# Side-chain replacements in a nanobody against a LytTR-type domain

The target was an HTH LytTR-type domain-containing protein from Arcticibacterium luteifluviistationis, possibly represented here by a single domain.

Target sequence: MKILNQPKFLNQTEPSMISHLQASSNYTVLTMKNGKKLISAYHLKTFEILFSDEDFIRINRANLVNSSFIKRTVLSDHGIYIQLKNKEEILIPRRRKAMLQEKYPNLFTTSQTTL

Starting nanobody, numbered sequentially rather than by an antibody convention: QVQLVESGGGLVQAGDSLRLSCAASGRILSHYIMAWFRQAPGKEREFVAAIVWGGDGAYYADSVRGRFTISKDNAKNTVNLRMNSLKSEDTAIYYCAAVSNGFLDTNDPLDSVDYWGQGTQVTVSS

This is the structural model for those sequences.
């Protein structure tokens, strides 16, 4: 499906190549699975809409994550977070836990407790 | 079609500050990324800093982070680079650049650029 006014770059990039996207002020940083980074002038919401039929999960206000790149969910003294395959950690806000657990129950069935 | 003209280069002492300006002619759309690159003698052109035209989000090369500040003035159609705490290794020709598709590959940034300025020389003496 082709979305009107989508960036030219996205016509040449498969969503499966992306590990996660992070909002930064007025731009988005796309991190590829091979570690390369792209800076995009488009807002994170644009990508959330474009990838709505893909296996991406909006973890919090600033992070959209390819579920295939999630290693585990971790419960710690500092809260609950997602650990990515590159060991980057993304906080699950308390207000989003219930919705994420309902929509993506498998995200929480293999969680790991650490200190 | 975009044309870019840099100004503000010159000779300064290590530790000094300098401000570069890039005047753009033509239409700069909100999704453009405006950037500064530099090329030292005998080296390849390298990325310095970038800013989204429709916002104020900025991205910096590690070698200049904390010392350089990129900014823009949409009303004047200009992009600026304030360079503080200059070092001899900052000596280079500085180029203004535009990335019109709104995507900058940080590992191969030269391929992202559609429009280049002519450059302005910055020389930092010890």
């Amino acid at each position: 499906m082709k979305i009107l006014n989508q960036p030219k770059f996205l016509n040449q990039t498969e969503p499966s190549m992306i590990s996660h996207l992070q909002a930064s002020s007025n731009y988005t940083v796309l991190t590829m699975k091979n570690g390369k980074k792209l800076i995009s002038a488009y807002h994170l919401k644009t990508f959330e809409i474009l990838f709505s039929d893909e296996d991406f999960i909006r973890i919090n206000r600033a992070n959209l994550v390819n579920s295939s790149f999630i290693k585990r969910t971790v419960l710690s003294d500092h809260g609950i977070y997602i650990q990515l395959k590159n060991k980057e950690e993304i906080l699950i806000p308390r207000r989003r836990k219930a919705m994420l657990q309902e929509k993506y129950p498998n995200l929480f069935t293999t969680s790991q407790t650490t200190l | 079609q975009v044309q870019l003209v840099e100004s503000g280069g010159g000779l300064v002492q290590a530790g000094d500050s300098l401000r570069l300006s890039c005047a753009a002619s033509g239409r700069i759309l909100s999704h453009y990324i405006m950037a500064w690159f530099r090329q030292a003698p005998g080296k390849e052109r390298e990325f310095v800093a970038a800013i989204v035209w429709g916002g104020d989000g900025a991205y910096y090369a590690d070698s200049v982070r904390g010392r350089f500040t990129i900014s823009k003035d949409n009303a004047k159609n200009t992009v600026n680079l304030r360079m503080n705490s200059l070092k001899s290794e900052d000596t280079a020709i500085y180029y203004c650049a535009a990335v019109s598709n709104g995507f900058l590959d940080t590992n191969d940034p030269l391929d992202s650029v559609d429009y280049w300025g002519q450059g302005t020389q910055v020389t930092v003496s010890s």

The site comprised the target strand from Lys36 to Ser40, the following loop residues Ala41 and Tyr42, and a patch including Pro7, Phe9 and Phe47. The nanobody's third complementarity-determining region (CDR3) paired with the strand through backbone hydrogen bonds. All structures and binding changes were computed predictions, not measurements.

## G57R and G102N

G57R in CDR2 and G102N in CDR3 were modeled together and appeared to impair binding severely. Gly57 had only grazed the target, while Gly102 had formed a backbone hydrogen bond with target Ala41. The mutant could not be placed reliably, and neither replacement could be blamed alone.

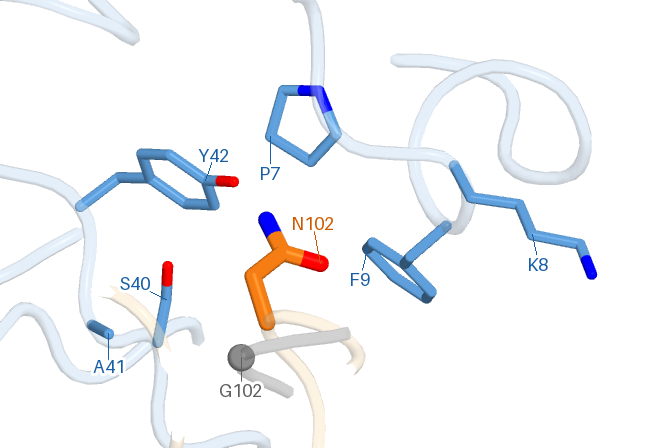
G102N laid onto the earlier design's pose, with the old residue gray, the new orange, and target residues including Ser40, Ala41 and Tyr42 blue. These views use one predicted model apiece and draw its polar contacts as dashes; only those that persist from model to model count as bonds in the text.

## L104V

With L104V in CDR3, predicted binding went down. Valine kept leucine's backbone hydrogen bond and packing with target Ile39, but contacts shifted elsewhere, and binder His31 left target Tyr42. The shorter, beta-branched side chain may have altered how the nanobody sat.

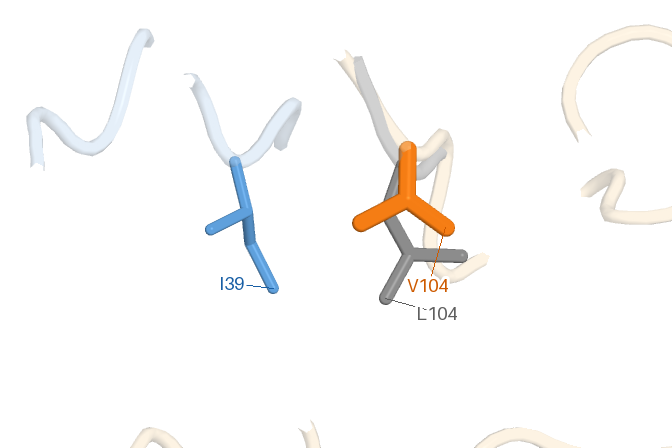
L104V beside target Ile39.

## N101D and V113M

The CDR3 pair N101D and V113M was a predicted improvement and became the current lead. Asn101 had brushed target Tyr42, and aspartate also approached Pro7 and Phe9. Neither residue at position 113 held a consistent target contact. These faint changes did not explain the gain or identify its source.

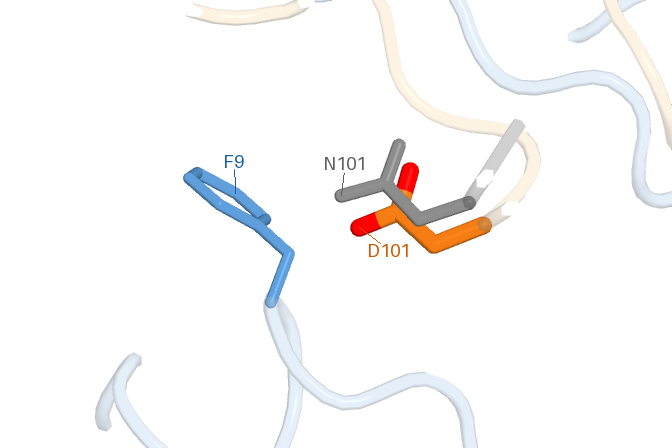
N101D near target Phe9.

## T106Y

As modeled, T106Y in CDR3 appeared to weaken binding. Threonine had hydrogen-bonded to the backbone of target Lys37 and rested against Lys37 and Ile39. Tyrosine retained only the Ile39 contact, suggesting that its bulky ring disturbed the pairing with the strand.

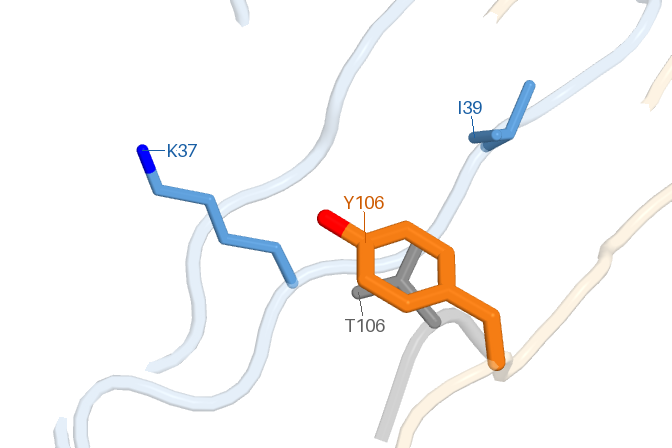
T106Y with target Lys37 and Ile39.

## I33Y and F103I

With I33Y in CDR1 and F103I in CDR3, predicted binding fell sharply, and no dependable arrangement emerged. Ile33 had touched target Ala41, while Phe103 had nestled among target Pro7, Phe9, Leu30, Ser40, Tyr42 and Phe47. Underfilling that pocket was a plausible cause, but so was crowding by the new tyrosine.

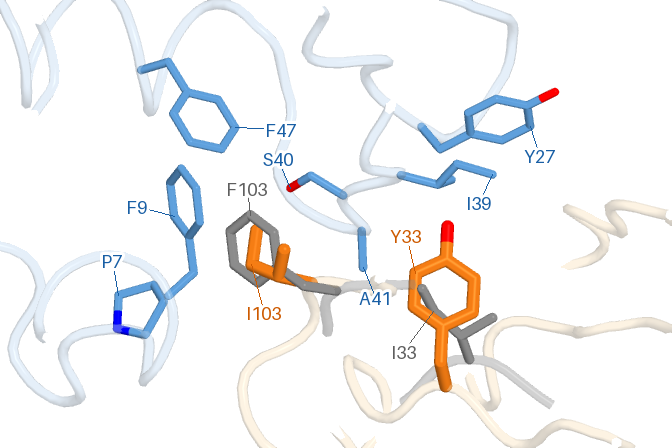
F103I and I33Y amid target residues including Phe9, Tyr27, Ala41 and Phe47.

## V52Q and N107Y

Combining V52Q in CDR2 with N107Y in CDR3 was a large predicted setback. Val52 had lain against target Ala41, and Asn107 had contacted target Lys36 while hydrogen-bonding to the Lys37 backbone. The mutant's placement was uncertain, and either added polarity at 52 or added bulk at 107 could have been responsible.

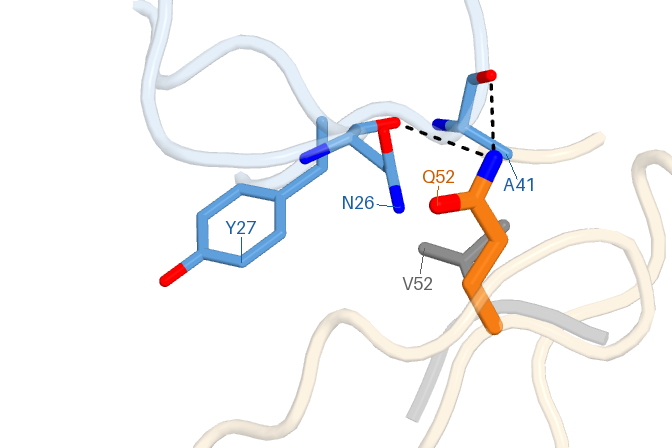
V52Q near target Asn26, Tyr27 and Ala41.

## D105S

D105S in CDR3 appeared to enhance modeled binding and was carried forward. Aspartate had formed a salt bridge with target Lys36, whereas serine merely skimmed Lys37 and Leu38. The contacts alone did not explain the gain, though removing a charge near the nonpolar Leu38 may have outweighed the lost bridge.

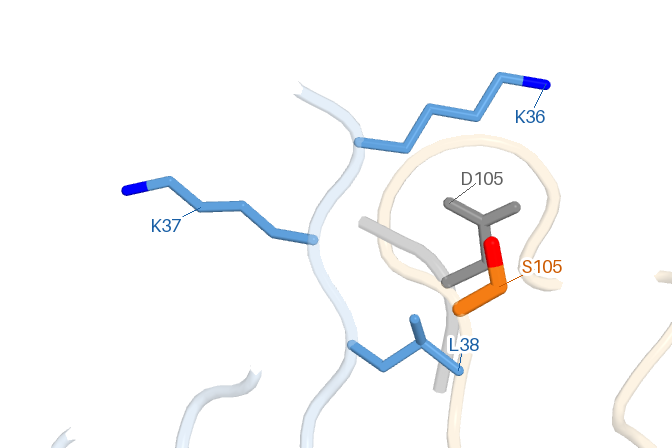
D105S alongside target Lys36, Lys37 and Leu38.

## L104Y

Predicted binding dropped steeply with L104Y. Tyrosine preserved the backbone bond and packing with target Ile39, but binder Asn107 lost its hydrogen bond to the target Lys37 backbone. The larger ring may therefore have displaced CDR3 farther along the strand.

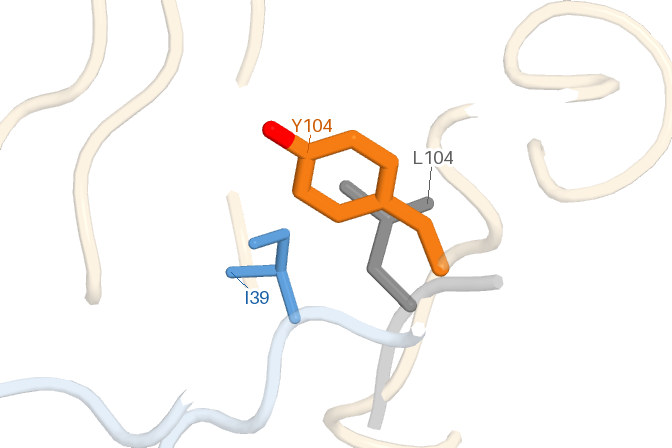
L104Y against target Ile39.

## T106I

T106I was a predicted improvement and joined the current lead. Isoleucine gave up threonine's side-chain hydrogen bond but kept the backbone pairing with target Lys37, and its packing extended from Ile39 to Lys37 and Leu38. Binder Phe103 also reached target Leu10. Being beta-branched like threonine, isoleucine probably preserved the extended backbone while adding nonpolar surface.

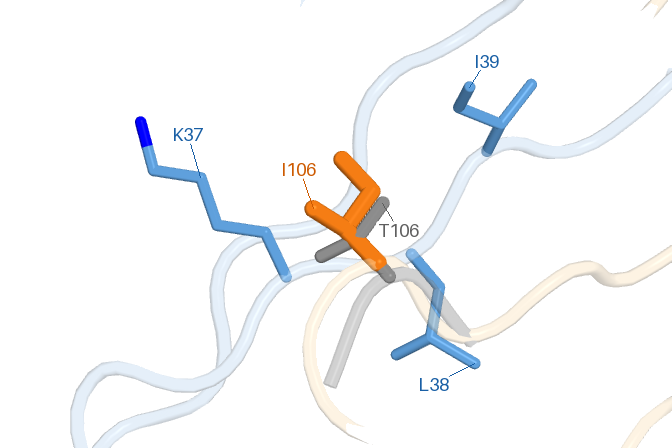
T106I with target Lys37, Leu38 and Ile39.

## D56T

When modeled, D56T in CDR2 appeared to leave binding essentially unaffected. Aspartate had scarcely reached target Asn26, and threonine hydrogen-bonded to it. Such a peripheral bond may offer little over bonding to water, and the replacement was not kept.

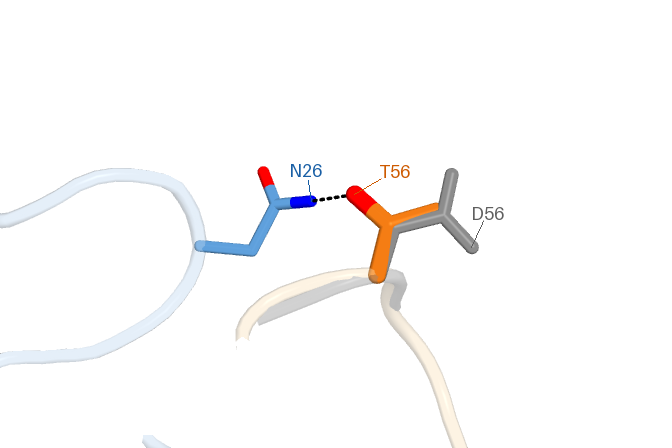
D56T beside target Asn26.

## D101G

With D101G, predicted binding declined. In the current lead, Asp101 lay against target Pro7 and hydrogen-bonded to the backbone of Lys8 and Phe9. Glycine only grazed Pro7 and Tyr42, and the salt bridge from binder Asp114 to target Lys8 disappeared. The Asp101 carboxylate, well suited to accepting bonds from backbone amides, probably anchored this end of the loop.

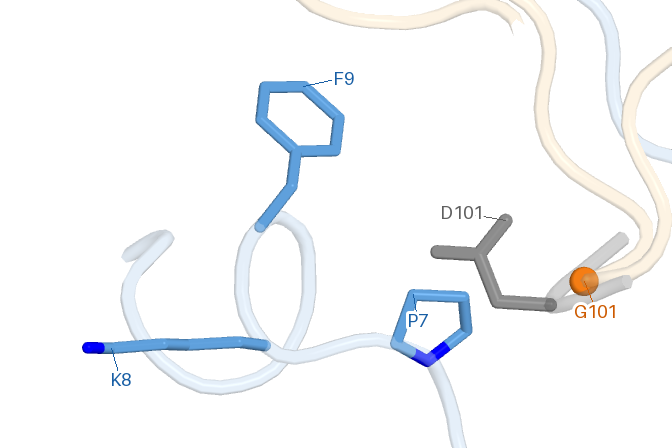
D101G near target Pro7, Lys8 and Phe9.

## H31Q

H31Q in CDR1 was predicted to be a neutral change and was not retained. Glutamine leaned on target Tyr42 as histidine had, suggesting that this contact did not require a ring on the binder.

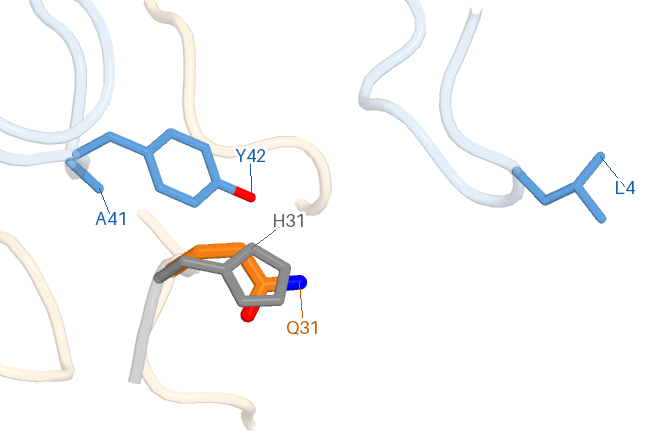
H31Q with target Leu4, Ala41 and Tyr42.

## I106D

In the model, I106D appeared to impair binding greatly. Isoleucine's backbone bond to target Lys37 and its packing from Lys37 to Ile39 gave way to a glancing contact with Lys37. Despite the nearby target lysines, this position seemed to need nonpolar surface, and a carboxylate is costly to withdraw from water.

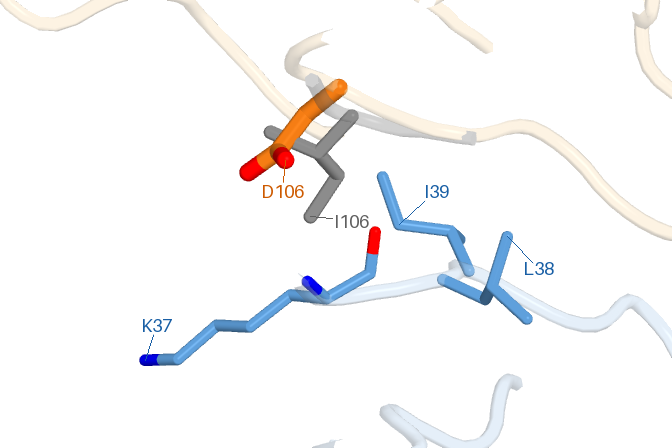
I106D alongside target Lys37, Leu38 and Ile39.

## G102R

Predicted binding went down with G102R. Arginine kept glycine's backbone bond to target Ala41, added a hydrogen bond with Ser40, and pressed against Ala41 and Tyr42. However, binder His31, Val52 and Ile106 lost contact with target Tyr42, Ala41 and Leu38, respectively. Making room for the side chain apparently cost more than it returned.

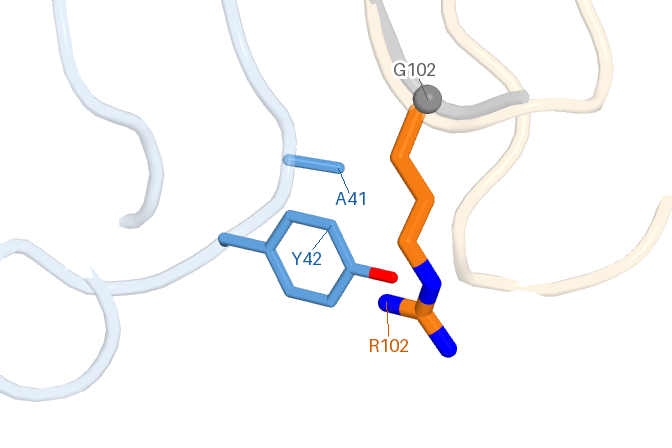
G102R beside target Ala41 and Tyr42.

## H31N

H31N amounted to a neutral change in predicted binding. Asparagine maintained histidine's packing against target Tyr42 and added a hydrogen bond to it, without evident benefit. The current lead kept His31.

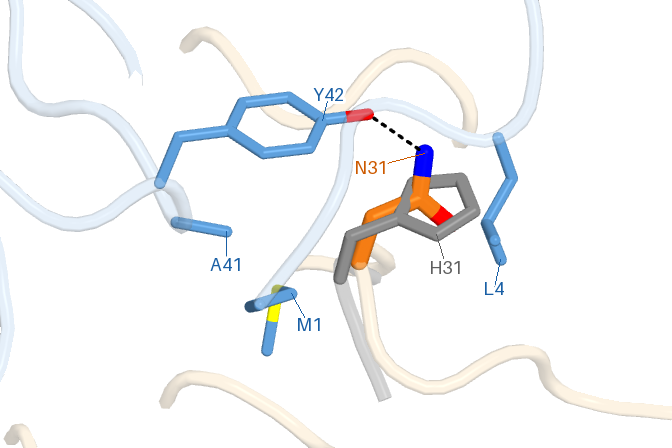
H31N among target Met1, Leu4, Ala41 and Tyr42.

## D108N

D108N in CDR3 appeared to leave modeled binding much as it was, and was not adopted. Aspartate's salt bridge with target Lys36 dwindled to a marginal contact, implying that this charge pair contributed little on balance.

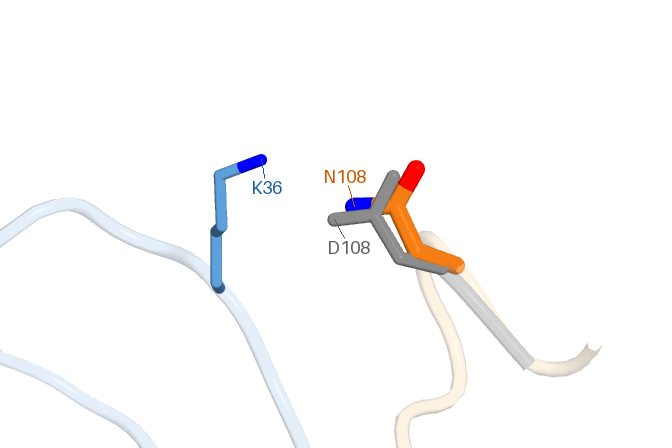
D108N near target Lys36.

## S105H

With S105H, predicted binding held steady. Serine rested against target Leu38 in the current lead, and histidine did likewise, so the position seemed to accept polar side chains of different sizes. Serine was retained.

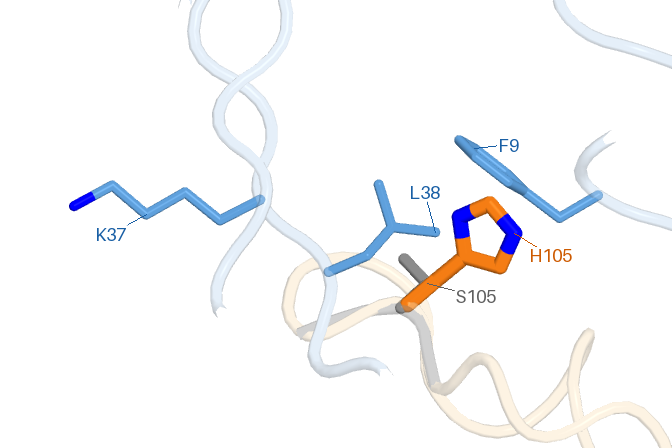
S105H with target Phe9, Lys37 and Leu38.

## L104I

L104I was a predicted setback. Isoleucine conserved leucine's backbone bond and packing with target Ile39, but binder Ile106 lost target Leu38, while binder Ala58 and Tyr59 gained contacts with target Tyr27. As with valine, branching close to the backbone may have shifted the nanobody.

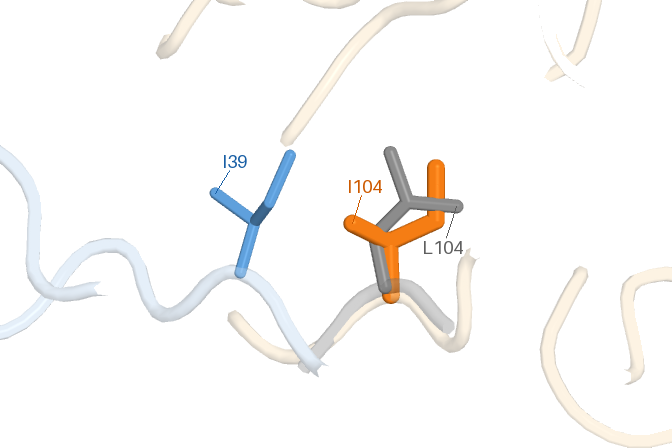
L104I against target Ile39.

## The design carrying N101D, D105S, T106I and V113M

The best design overall was the lead established by T106I, which also carried N101D, D105S and V113M. Its interface was confidently modeled, and its predicted binding was far better than that of the starting nanobody.

Final sequence: QVQLVESGGGLVQAGDSLRLSCAASGRILSHYIMAWFRQAPGKEREFVAAIVWGGDGAYYADSVRGRFTISKDNAKNTVNLRMNSLKSEDTAIYYCAAVSDGFLSINDPLDSMDYWGQGTQVTVSS

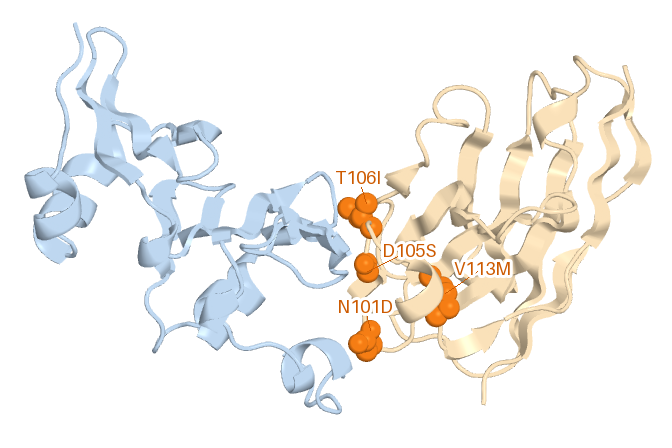
The final complex, with the target pale blue, the binder pale orange, and side chains differing from the start as orange spheres.

## What the predictions favored

The predictions favored a CDR3 running along the target strand, with binder positions 102, 104 and 106 bonded backbone to backbone with target Ala41, Ile39 and Lys37. Among the residues tried, glycine suited 102, leucine suited 104, and the nonpolar, beta-branched isoleucine suited 106. Aspartate at 101 engaged the backbone of target Lys8 and Phe9, although its advantage over asparagine was never separated from V113M. Binder Phe103 occupied the neighboring hydrophobic pocket, which argued for an aromatic ring there, but it was never replaced alone.

Position 105 did better with serine than aspartate and also accepted histidine. Positions 31, 56 and 108 tolerated the polar alternatives tried, with little effect from gaining a hydrogen bond or losing a salt bridge. The changes to avoid were glycine at 101, arginine at 102, beta-branching or tyrosine at 104, and tyrosine or aspartate at 106, along with the pairs G57R with G102N, I33Y with F103I, and V52Q with N107Y. Overall, the models rewarded side chains that fitted closely against the strand without disturbing its backbone pairing.